Changing an antibody Fv against a Massilia DNA breaking-rejoining protein

The target, a DNA breaking-rejoining protein from Massilia or possibly one domain of it: MHATIMIGLAAVTAQAIAQPVAAQEQTKETAIALPGEGRSVSFEGAIRGYGAADYVFRAPAGRALRVELETASKSTYFNIIQDGKDEALFVGSLGGNLFDAALPEQGTYRVKVYQMRNAARKGATAHYELRVR

The starting Fv, with heavy (HC) and light (LC) chains each numbered sequentially: VH: EVQLQESGPSLVKPSQTLSLTCSVTGDSITNGKWSWIRKFPGNKLEYMGYIWGEGSAKYHPSLKSRISITRDTSKNQHYLQLSSVTTEDTATYYCANSKGAYWGEGTLVTVSA VL: DIVLTQSPATLSVTPGDSVSLSCRASQSITDYFHWYQQKSHESPRLLIKYADTLESGIPSRFSGSGSGTDFTLSINSVETEDFGMYFCQQSKDRLKTFGGGTKLEIK

Predicted starting complex, target first:
């Protein structure tokens, strides 16, 4: 059967609409479209252990982006990663749970919600709300 | 479909603790945030606080010394306790998901000697 | 604390009229702003989220506008089922606050 598929890859179109919301131990990838200028959208979810939630979108250079994470977990953060780059644009464990800046290049970006290693190793579950503007 | 239902006593004496239960069907209370709101006579709404599915709660500062919101994930319920009540706590009490898309029917609690 | 001030307190109209309800925030809340309707003997019902986005199932005669501190709910051609209380709510502070309400009543 397709156990490998279930371990490594979240379906781009699969999201909470048809699925019970549960903490995941795998990285789940969700393709999103950024909201129009000045508008907000939010996403709720849960991650468990070394699992992560990736929100993937395309954006032009200079797009103002605000990303804010609310969570009860003190060990949960997000990074912003541009596909094709070696370094993250934003590292939440260093910068906190708010990013508010213009994007430097046109490209594909991902907001990765994850837990720090100690919490991840213990199999902790973190629920969060991610606001994107 | 997500449904919420409040239950508990409709009459509470001053100085006692008001205790209400919110029963949730159609979703797990471990998902997201869940809220308590009350409506006073005269149509004034007050957001009392919320609880995350893992049990962390936040409370309106005016109620902080008297309020407790807890949950039991095995029963899919969350609870409101408000201590040292007075007649000014007479209100209709609602539970809701924190996005505000789903509300219980509300329960009137009267605080009277 | 973020205070929301709604006006008018009461709005008396005839079915078919178009109306606007106002809500002002004491500080900027960007678009973290929502409108609720509450009819007699019913629970609050979310109408508009994030200032201008209709909740699923809400009739298109309802619309919202505004950003920052000034927000408006518009009802195009009021129907008899629309009479009741309307509340604004901010969620910039996650310990949210509501406005004092506007009563929409039949003239």
């Amino acid at each position: 059967m397709h156990a490998t598929i279930m371990i490594g890859l979240a379906a781009v179109t699969a999201q909470a609409i048809a699925q019970p919301v549960a903490a995941q131990e795998q990285t789940k990838e969700t393709a999103i479209a950024l909201p129009g200028e000045g508008r907000s959208v939010s996403f709720e979810g849960a991650i468990r252990g070394y699992g992560a939630a990736d929100y993937v979108f395309r954006a032009p250079a200079g797009r103002a982006l605000r990303v804010e994470l609310e969570t009860a977990s003190k060990s949960t953060y997000f990074n912003i990663i541009q596909d094709g780059k070696d370094e993250a644009l934003f590292v939440g464990s260093l910068g906190g749970n708010l990013f508010d800046a213009a994007l430097p290049e046109q490209g594909t970006y991902r907001v990765k919600v994850y837990q720090m290693r100690n919490a991840a190793r213990k199999g902790a579950t973190a629920h969060y709300e991610l606001r994107v503007r | 479909e997500v449904q919420l239902q409040e239950s508990g006593p409709s009459l509470v004496k001053p100085s006692q603790t008001l205790s209400l239960t919110c029963s949730v069907t159609g979703d797990s209370i471990t998902n997201g945030k869940w809220s308590w709101i009350r409506k006073f006579p005269g149509n004034k709404l007050e957001y009392m606080g919320y609880i995350w599915g893992e049990g962390s709660a936040k409370y309106h500062p005016s109620l902080k010394s008297r309020i407790s919101i807890t949950r039991d994930t095995s029963k899919n319920q969350h609870y409101l306790q408000l201590s040292s009540v007075t007649t000014e706590d007479t209100a209709t009490y609602y539970c809701a998901n924190s996005k505000g898309a789903y509300w219980g029917e509300g329960t009137l609690v009267t605080v009277s000697a | 604390d973020i205070v929301l001030t709604q006006s008018p307190a009461t709005l008396s109209v005839t079915p078919g009229d178009s109306v606007s309800l106002s809500c002002r925030a004491s500080q900027s809340i960007t678009d973290y702003f929502h409108w609720y309707q509450q009819k007699s003997h019913e629970s609050p019902r979310l109408l508009i989220k994030y200032a201008d986005t209709l909740e699923s199932g809400i009739p298109s005669r309802f619309s919202g506008s505004g950003s920052g501190t000034d927000f408006t709910l518009s009802i195009n051609s009021v129907e008899t089922e629309d009479f009741g209380m309307y509340f604004c709510q901010q969620s910039k502070d996650r310990l949210k606050t509501f406005g004092g309400g506007t009563k929409l009543e039949i003239k």

The site spans strands and adjoining loops. It has an acidic patch (Glu68, Glu70, Glu129), a basic side (Arg39, Arg131, Arg133) and a surface around Ala72 and His127. Binder residues always carry HC or LC, and unprefixed residues are the target's. All structures and binding effects here are computed, and none has been measured.

1. LC R94I alters a CDR-L3 arginine that forms salt bridges with Glu68, Glu70 and Glu129, while lying close to the like-charged Arg131. The change is predicted to destabilize the complex relative to the starting design. No reliable pose emerges. Isoleucine cannot pair with carboxylates, and losing those bridges probably outweighs any relief from repulsion.

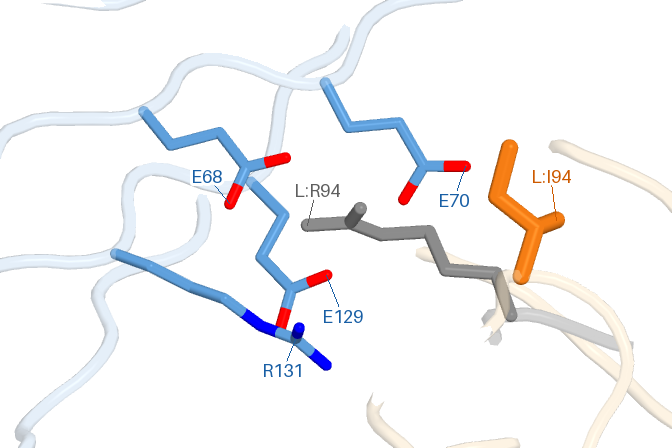
LC R94I, laid onto the earlier pose, near Glu68, Glu70, Glu129 and Arg131, with the old side chain gray, the new orange and target residues blue. Throughout, dashed lines are the polar contacts of just the one model drawn; the text goes by what most predictions agree on, which may be fewer bonds.

2. LC T53Y replaces a CDR-L2 threonine that hydrogen-bonds to Arg39. The model expects binding to fall, and it cannot place the variant with confidence. Tyrosine keeps a hydroxyl but holds it much farther out, perhaps beyond where Arg39 can use it.

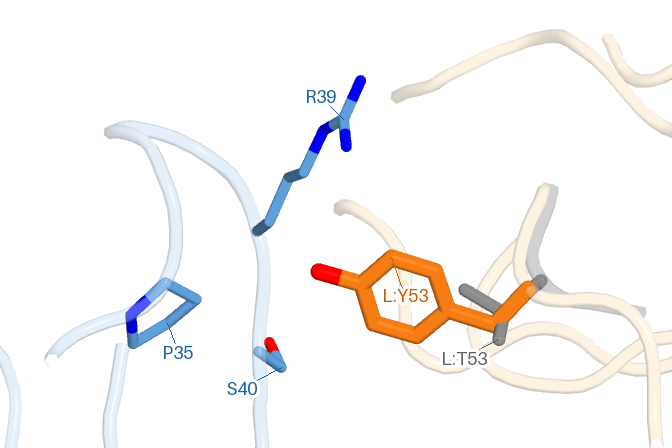
LC T53Y with Pro35, Arg39 and Ser40.

3. LC T30Y+Y32E+S91Q spans CDR-L1 and CDR-L3. LC Thr30 and LC Tyr32 hydrogen-bond to Arg133, the tyrosine also lies against Arg131, and the LC Ser91 backbone bonds to Arg131. Predicted affinity is higher, and this becomes the current lead. LC Tyr30 packs against Arg133, LC Glu32 pairs with both arginines, and LC Gln91 keeps the backbone bond. Elsewhere, HC Lys99 gains a salt bridge to Glu44, HC Ser56 meets Ala72 and LC Asp31 bonds to the Gly38 backbone, while LC Tyr50 leaves Ser40. Both a ring and an acid can suit arginines, but this trial cannot divide the credit.

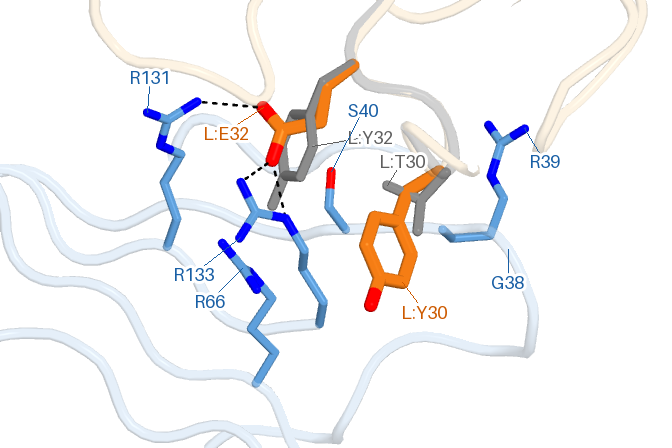
LC Y32E and LC T30Y near Gly38, Ser40, Arg131 and Arg133, with the old binder laid onto the new pose.

4. HC W52F+E54D with LC D52S alters both CDR2 loops. HC Trp52 covers Glu70, Thr71, Ala72, His127 and Tyr128, HC Glu54 rests on His127, and LC Asp52 pairs with Arg39. The complex is likely far looser than with the current lead, and has no dependable pose. Smaller side chains and a lost charge could all contribute.

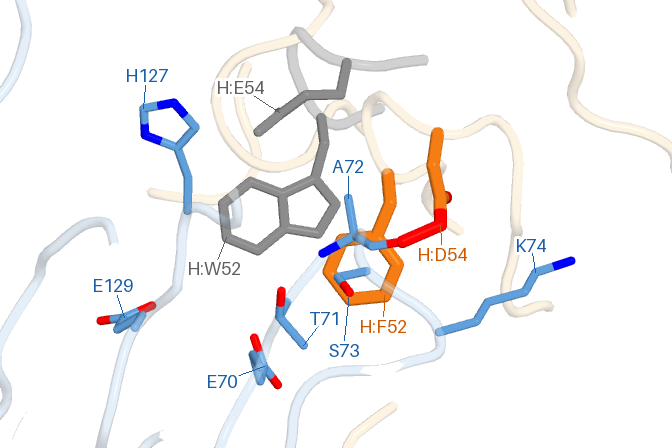
HC W52F and HC E54D near Glu70, Thr71, Ala72 and His127.

5. LC Y30I removes the CDR-L1 ring lying against Arg133. This is predicted to destabilize the complex severely, with no trustworthy pose. A branched aliphatic group is probably a poor substitute for an aromatic face beside a guanidinium.

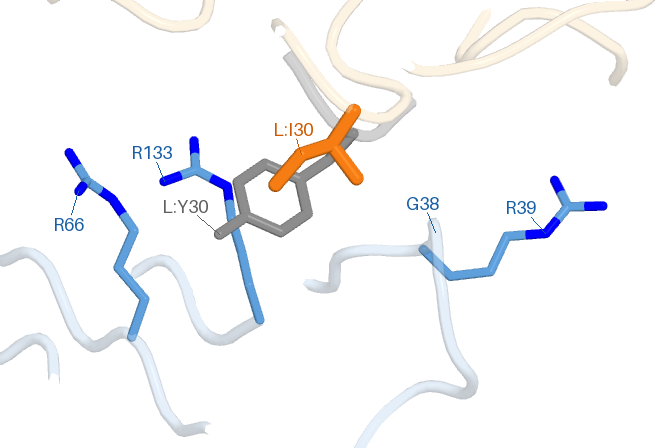
LC Y30I with Gly38, Arg39, Arg66 and Arg133.

6. LC E32Y restores the original tyrosine where glutamate bridges Arg131 and Arg133. The model expects binding to fall. The ring settles on Ser40 and Arg131, and the pose shifts. In this background, packing apparently does not repay the lost salt bridges.

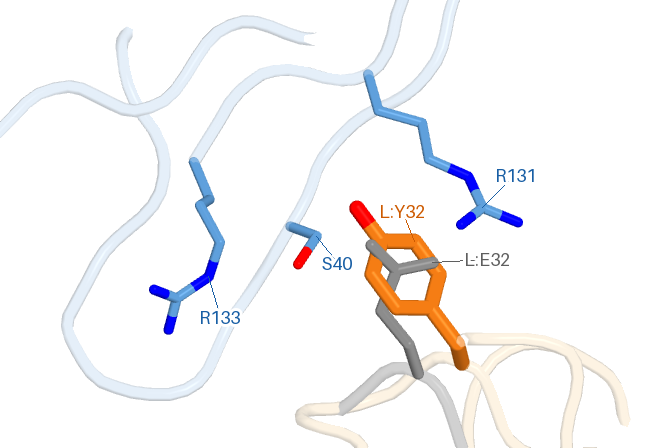
LC E32Y with Ser40, Arg131 and Arg133.

7. HC W52Y changes only the CDR-H2 tryptophan that spans Glu70 to Ala72, His127 and Tyr128. Computed affinity is much lower, and the binder finds no convincing placement. Aromatic character alone seems insufficient, and the patch probably needs the breadth of the indole.

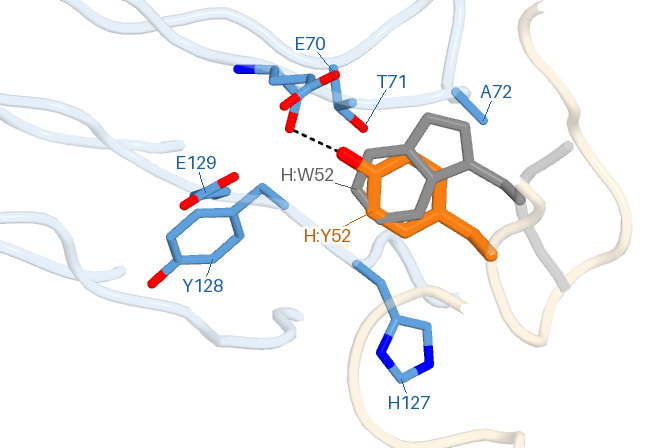
HC W52Y with Glu70, Thr71, Ala72, His127, Tyr128 and Glu129.

8. HC E54D shortens the CDR-H2 glutamate resting on His127. The complex is likely looser than with the current lead. Aspartate keeps both the charge and the His127 contact, so the contacts offer no clear explanation, though reach may matter.

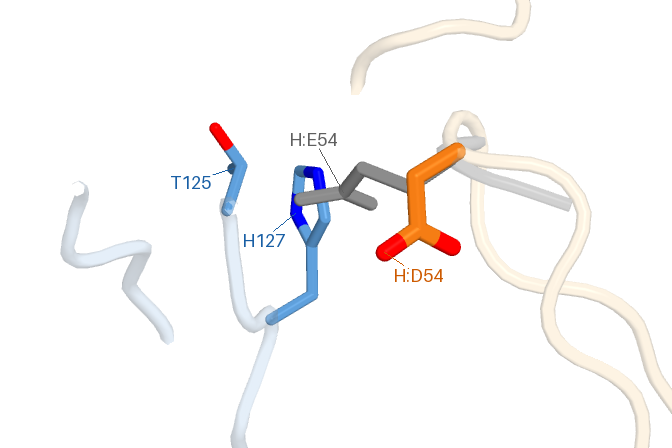
HC E54D near Thr125 and His127, with the old binder laid onto the new pose.

9. HC S28G removes a CDR-H1 side chain that has no persistent target contact. Predicted stability is about the same, and the change is not kept. Glycine makes no steady contact either. HC Tyr50 gains packing on Glu70, while LC Arg94 loses its bridge to Glu68.

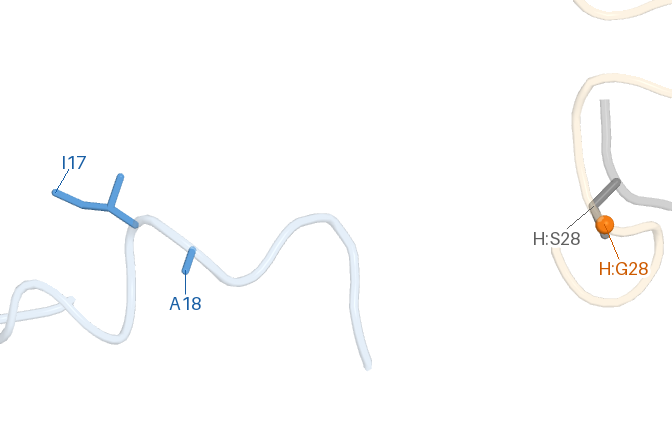
HC S28G with Ile17 and Ala18.

10. LC Y30E puts an acid in place of the ring on Arg133. The model expects binding to fall sharply and gives no firm pose. Opposite charge might seem ideal beside arginine, but together with the isoleucine result, this suggests that the ring's flat surface is what counts.

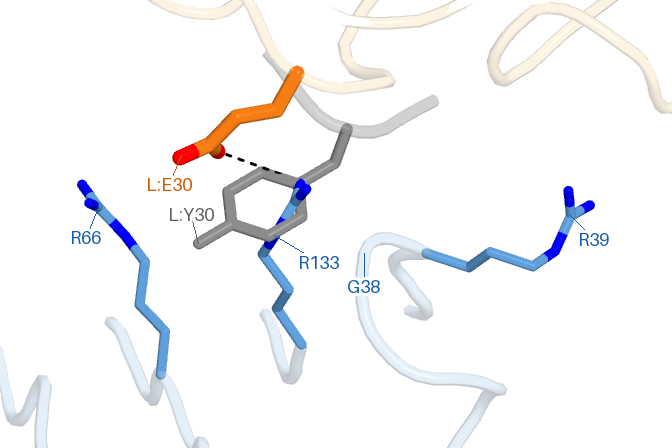
LC Y30E with Gly38, Arg39, Arg66 and Arg133.

11. LC Y50H replaces a CDR-L2 tyrosine that now only grazes Arg39. Modelled affinity is higher, making this the current lead. Histidine is just as marginal a contact, but LC Tyr30 and LC Ser67 both gain packing on Gly38. The benefit may be indirect, with a smaller ring letting the light chain settle against that loop.

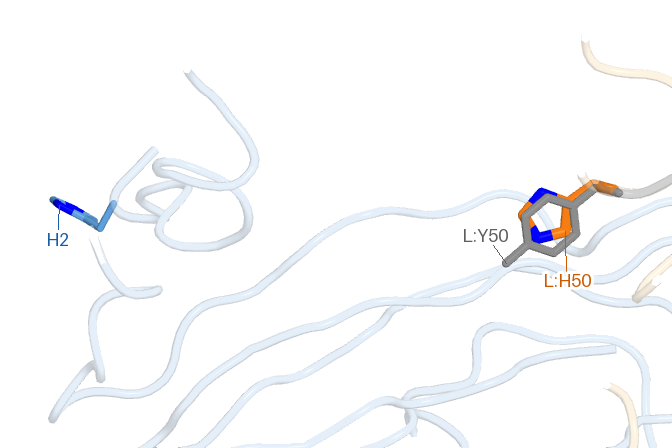
LC Y50H with the target's His2.

12. HC E54R reverses the charge of a glutamate that in this lead packs against Ala72 and His127. The complex is likely looser. Arginine keeps only His127, while LC Glu32 loses a hydrogen bond to Ser40 and LC Ser67 leaves Gly38. Since aspartate also fares worse, the position seems to prefer glutamate's particular length, and perhaps its charge.

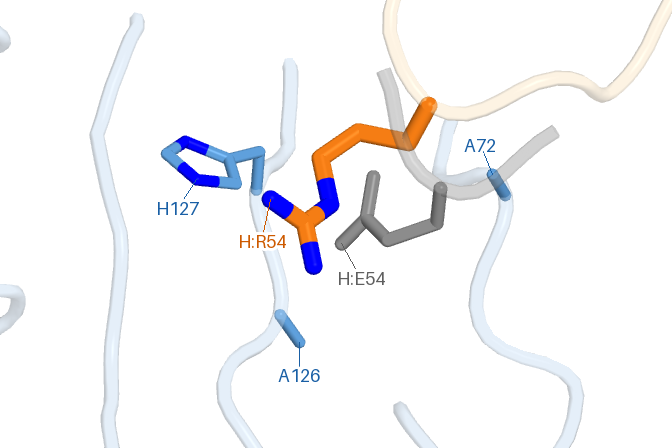
HC E54R with Ala72, Ala126 and His127.

13. HC K33H+W52L with LC R94K alters the residues around Glu70, which all three touch. HC Lys33, in CDR-H1, bridges Glu70 and Glu129, HC Trp52 covers its broad patch, and LC Arg94 bridges Glu68. The combination is predicted to destabilize the complex greatly, leaving no credible pose. Losing the indole could suffice, given trial 7, so the other two changes cannot be judged separately.

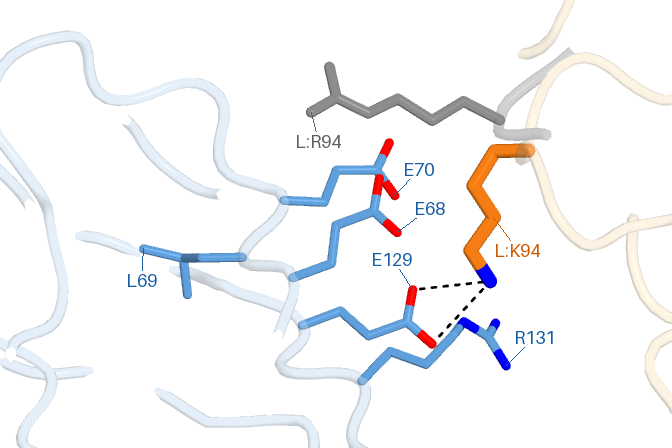
LC R94K with Glu68, Leu69, Glu70, Glu129 and Arg131.

14. LC E32Y is tried again, now with LC His50 present. The glutamate bridges Arg131 and Arg133, and both packs against and hydrogen-bonds to Ser40. The model expects binding to rise, and this becomes the current lead. Tyrosine lies against Ser40 and Arg131 and, unlike in trial 6, hydrogen-bonds to Arg133. LC Arg94 gains a bridge to Glu129, and HC Lys99 and LC Asp31 add packing, while HC Lys33 and LC Ser67 lose some. The two backgrounds differ only at LC position 50, so histidine there may give this ring room to sit well.

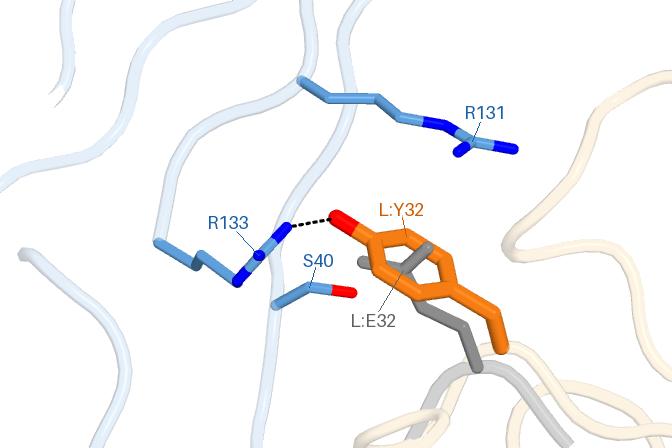
LC E32Y with Ser40, Arg131 and Arg133.

15. LC K96Y replaces a CDR-L3 lysine with no lasting target contact. Predicted affinity is much lower. The tyrosine merely brushes Arg131, which does not explain so large a loss. The lysine may support the loop's shape or supply useful charge near the acidic patch.

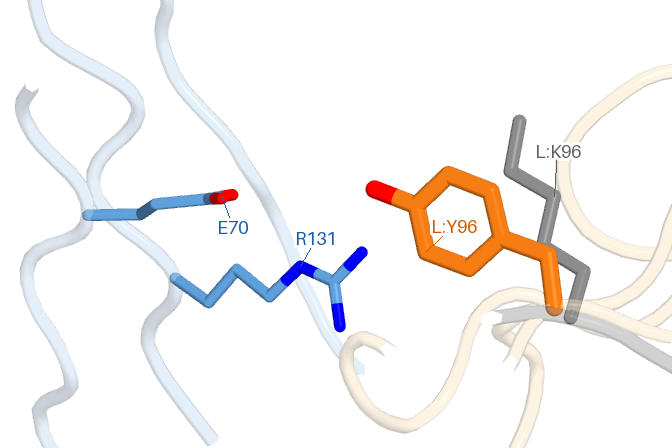
LC K96Y with Glu70 and Arg131.

16. LC K92E reverses the charge of a CDR-L3 residue whose backbone bonds to Arg131. The complex is likely no different from the current lead, which stays. Glutamate keeps that bond and adds a salt bridge to Arg133, but LC Asp31 loses its Gly38 bond and HC Lys99 its packing on Glu44. These effects may cancel.

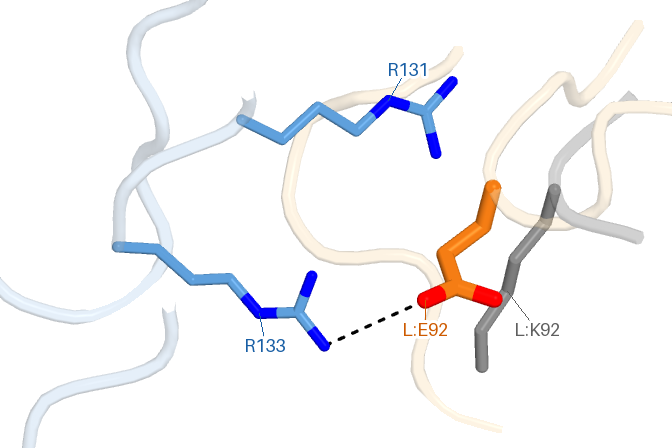
LC K92E with Arg131 and Arg133.

17. LC Y30I returns in the newer background, where the tyrosine touches both Gly38 and Arg133. It is predicted to destabilize the complex, though less than in trial 5, and is not kept. Isoleucine reaches Gly38, Arg39 and Arg133, but LC Asp31 loses its backbone bond to Gly38. Touching more residues apparently does not make up for the ring.

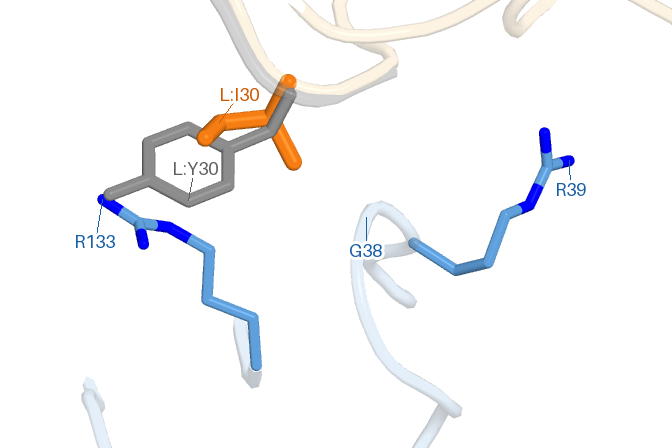
LC Y30I with Gly38, Arg39 and Arg133.

The best design overall comes from trial 14 and differs from the start by LC T30Y+Y50H+S91Q. It is predicted to bind far better than the starting Fv, although its modelled interface is only moderately certain.

Its sequence is: VH: EVQLQESGPSLVKPSQTLSLTCSVTGDSITNGKWSWIRKFPGNKLEYMGYIWGEGSAKYHPSLKSRISITRDTSKNQHYLQLSSVTTEDTATYYCANSKGAYWGEGTLVTVSA VL: DIVLTQSPATLSVTPGDSVSLSCRASQSIYDYFHWYQQKSHESPRLLIKHADTLESGIPSRFSGSGSGTDFTLSINSVETEDFGMYFCQQQKDRLKTFGGGTKLEIK

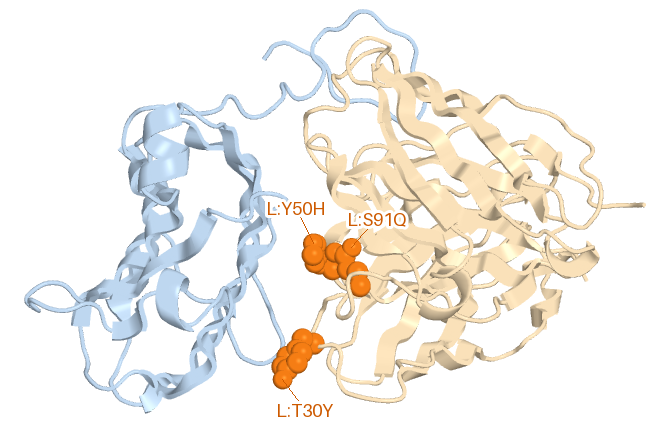
The whole final complex, with the target pale blue, the binder pale orange and side chains that differ from the start as orange spheres.

Across the Ala72 and His127 surface, the predictions favor a broad tryptophan at HC 52 with glutamate at HC 54. At the acidic patch they favor arginine at LC 94, accompanied by HC Lys33, while HC Lys99 pairs with Glu44. Neither lysine is tested alone.

On the basic side, they favor tyrosine at LC 30 against Arg133, and tyrosine at LC 32 when LC 50 is histidine. With tyrosine at LC 50, glutamate does better at LC 32. LC Asp31 and LC Asp52 hold the Gly38 to Ser40 loop, and LC 91 and LC 92 bind Arg131 through their backbones, so the case for LC Gln91 itself remains open.

The predictions argue against shrinking HC Trp52, shortening or reversing HC Glu54, removing the ring at LC 30 or the charge at LC 94, and placing tyrosine at LC 53 or LC 96. An extra acid facing the target's arginines is not enough by itself to raise predicted affinity.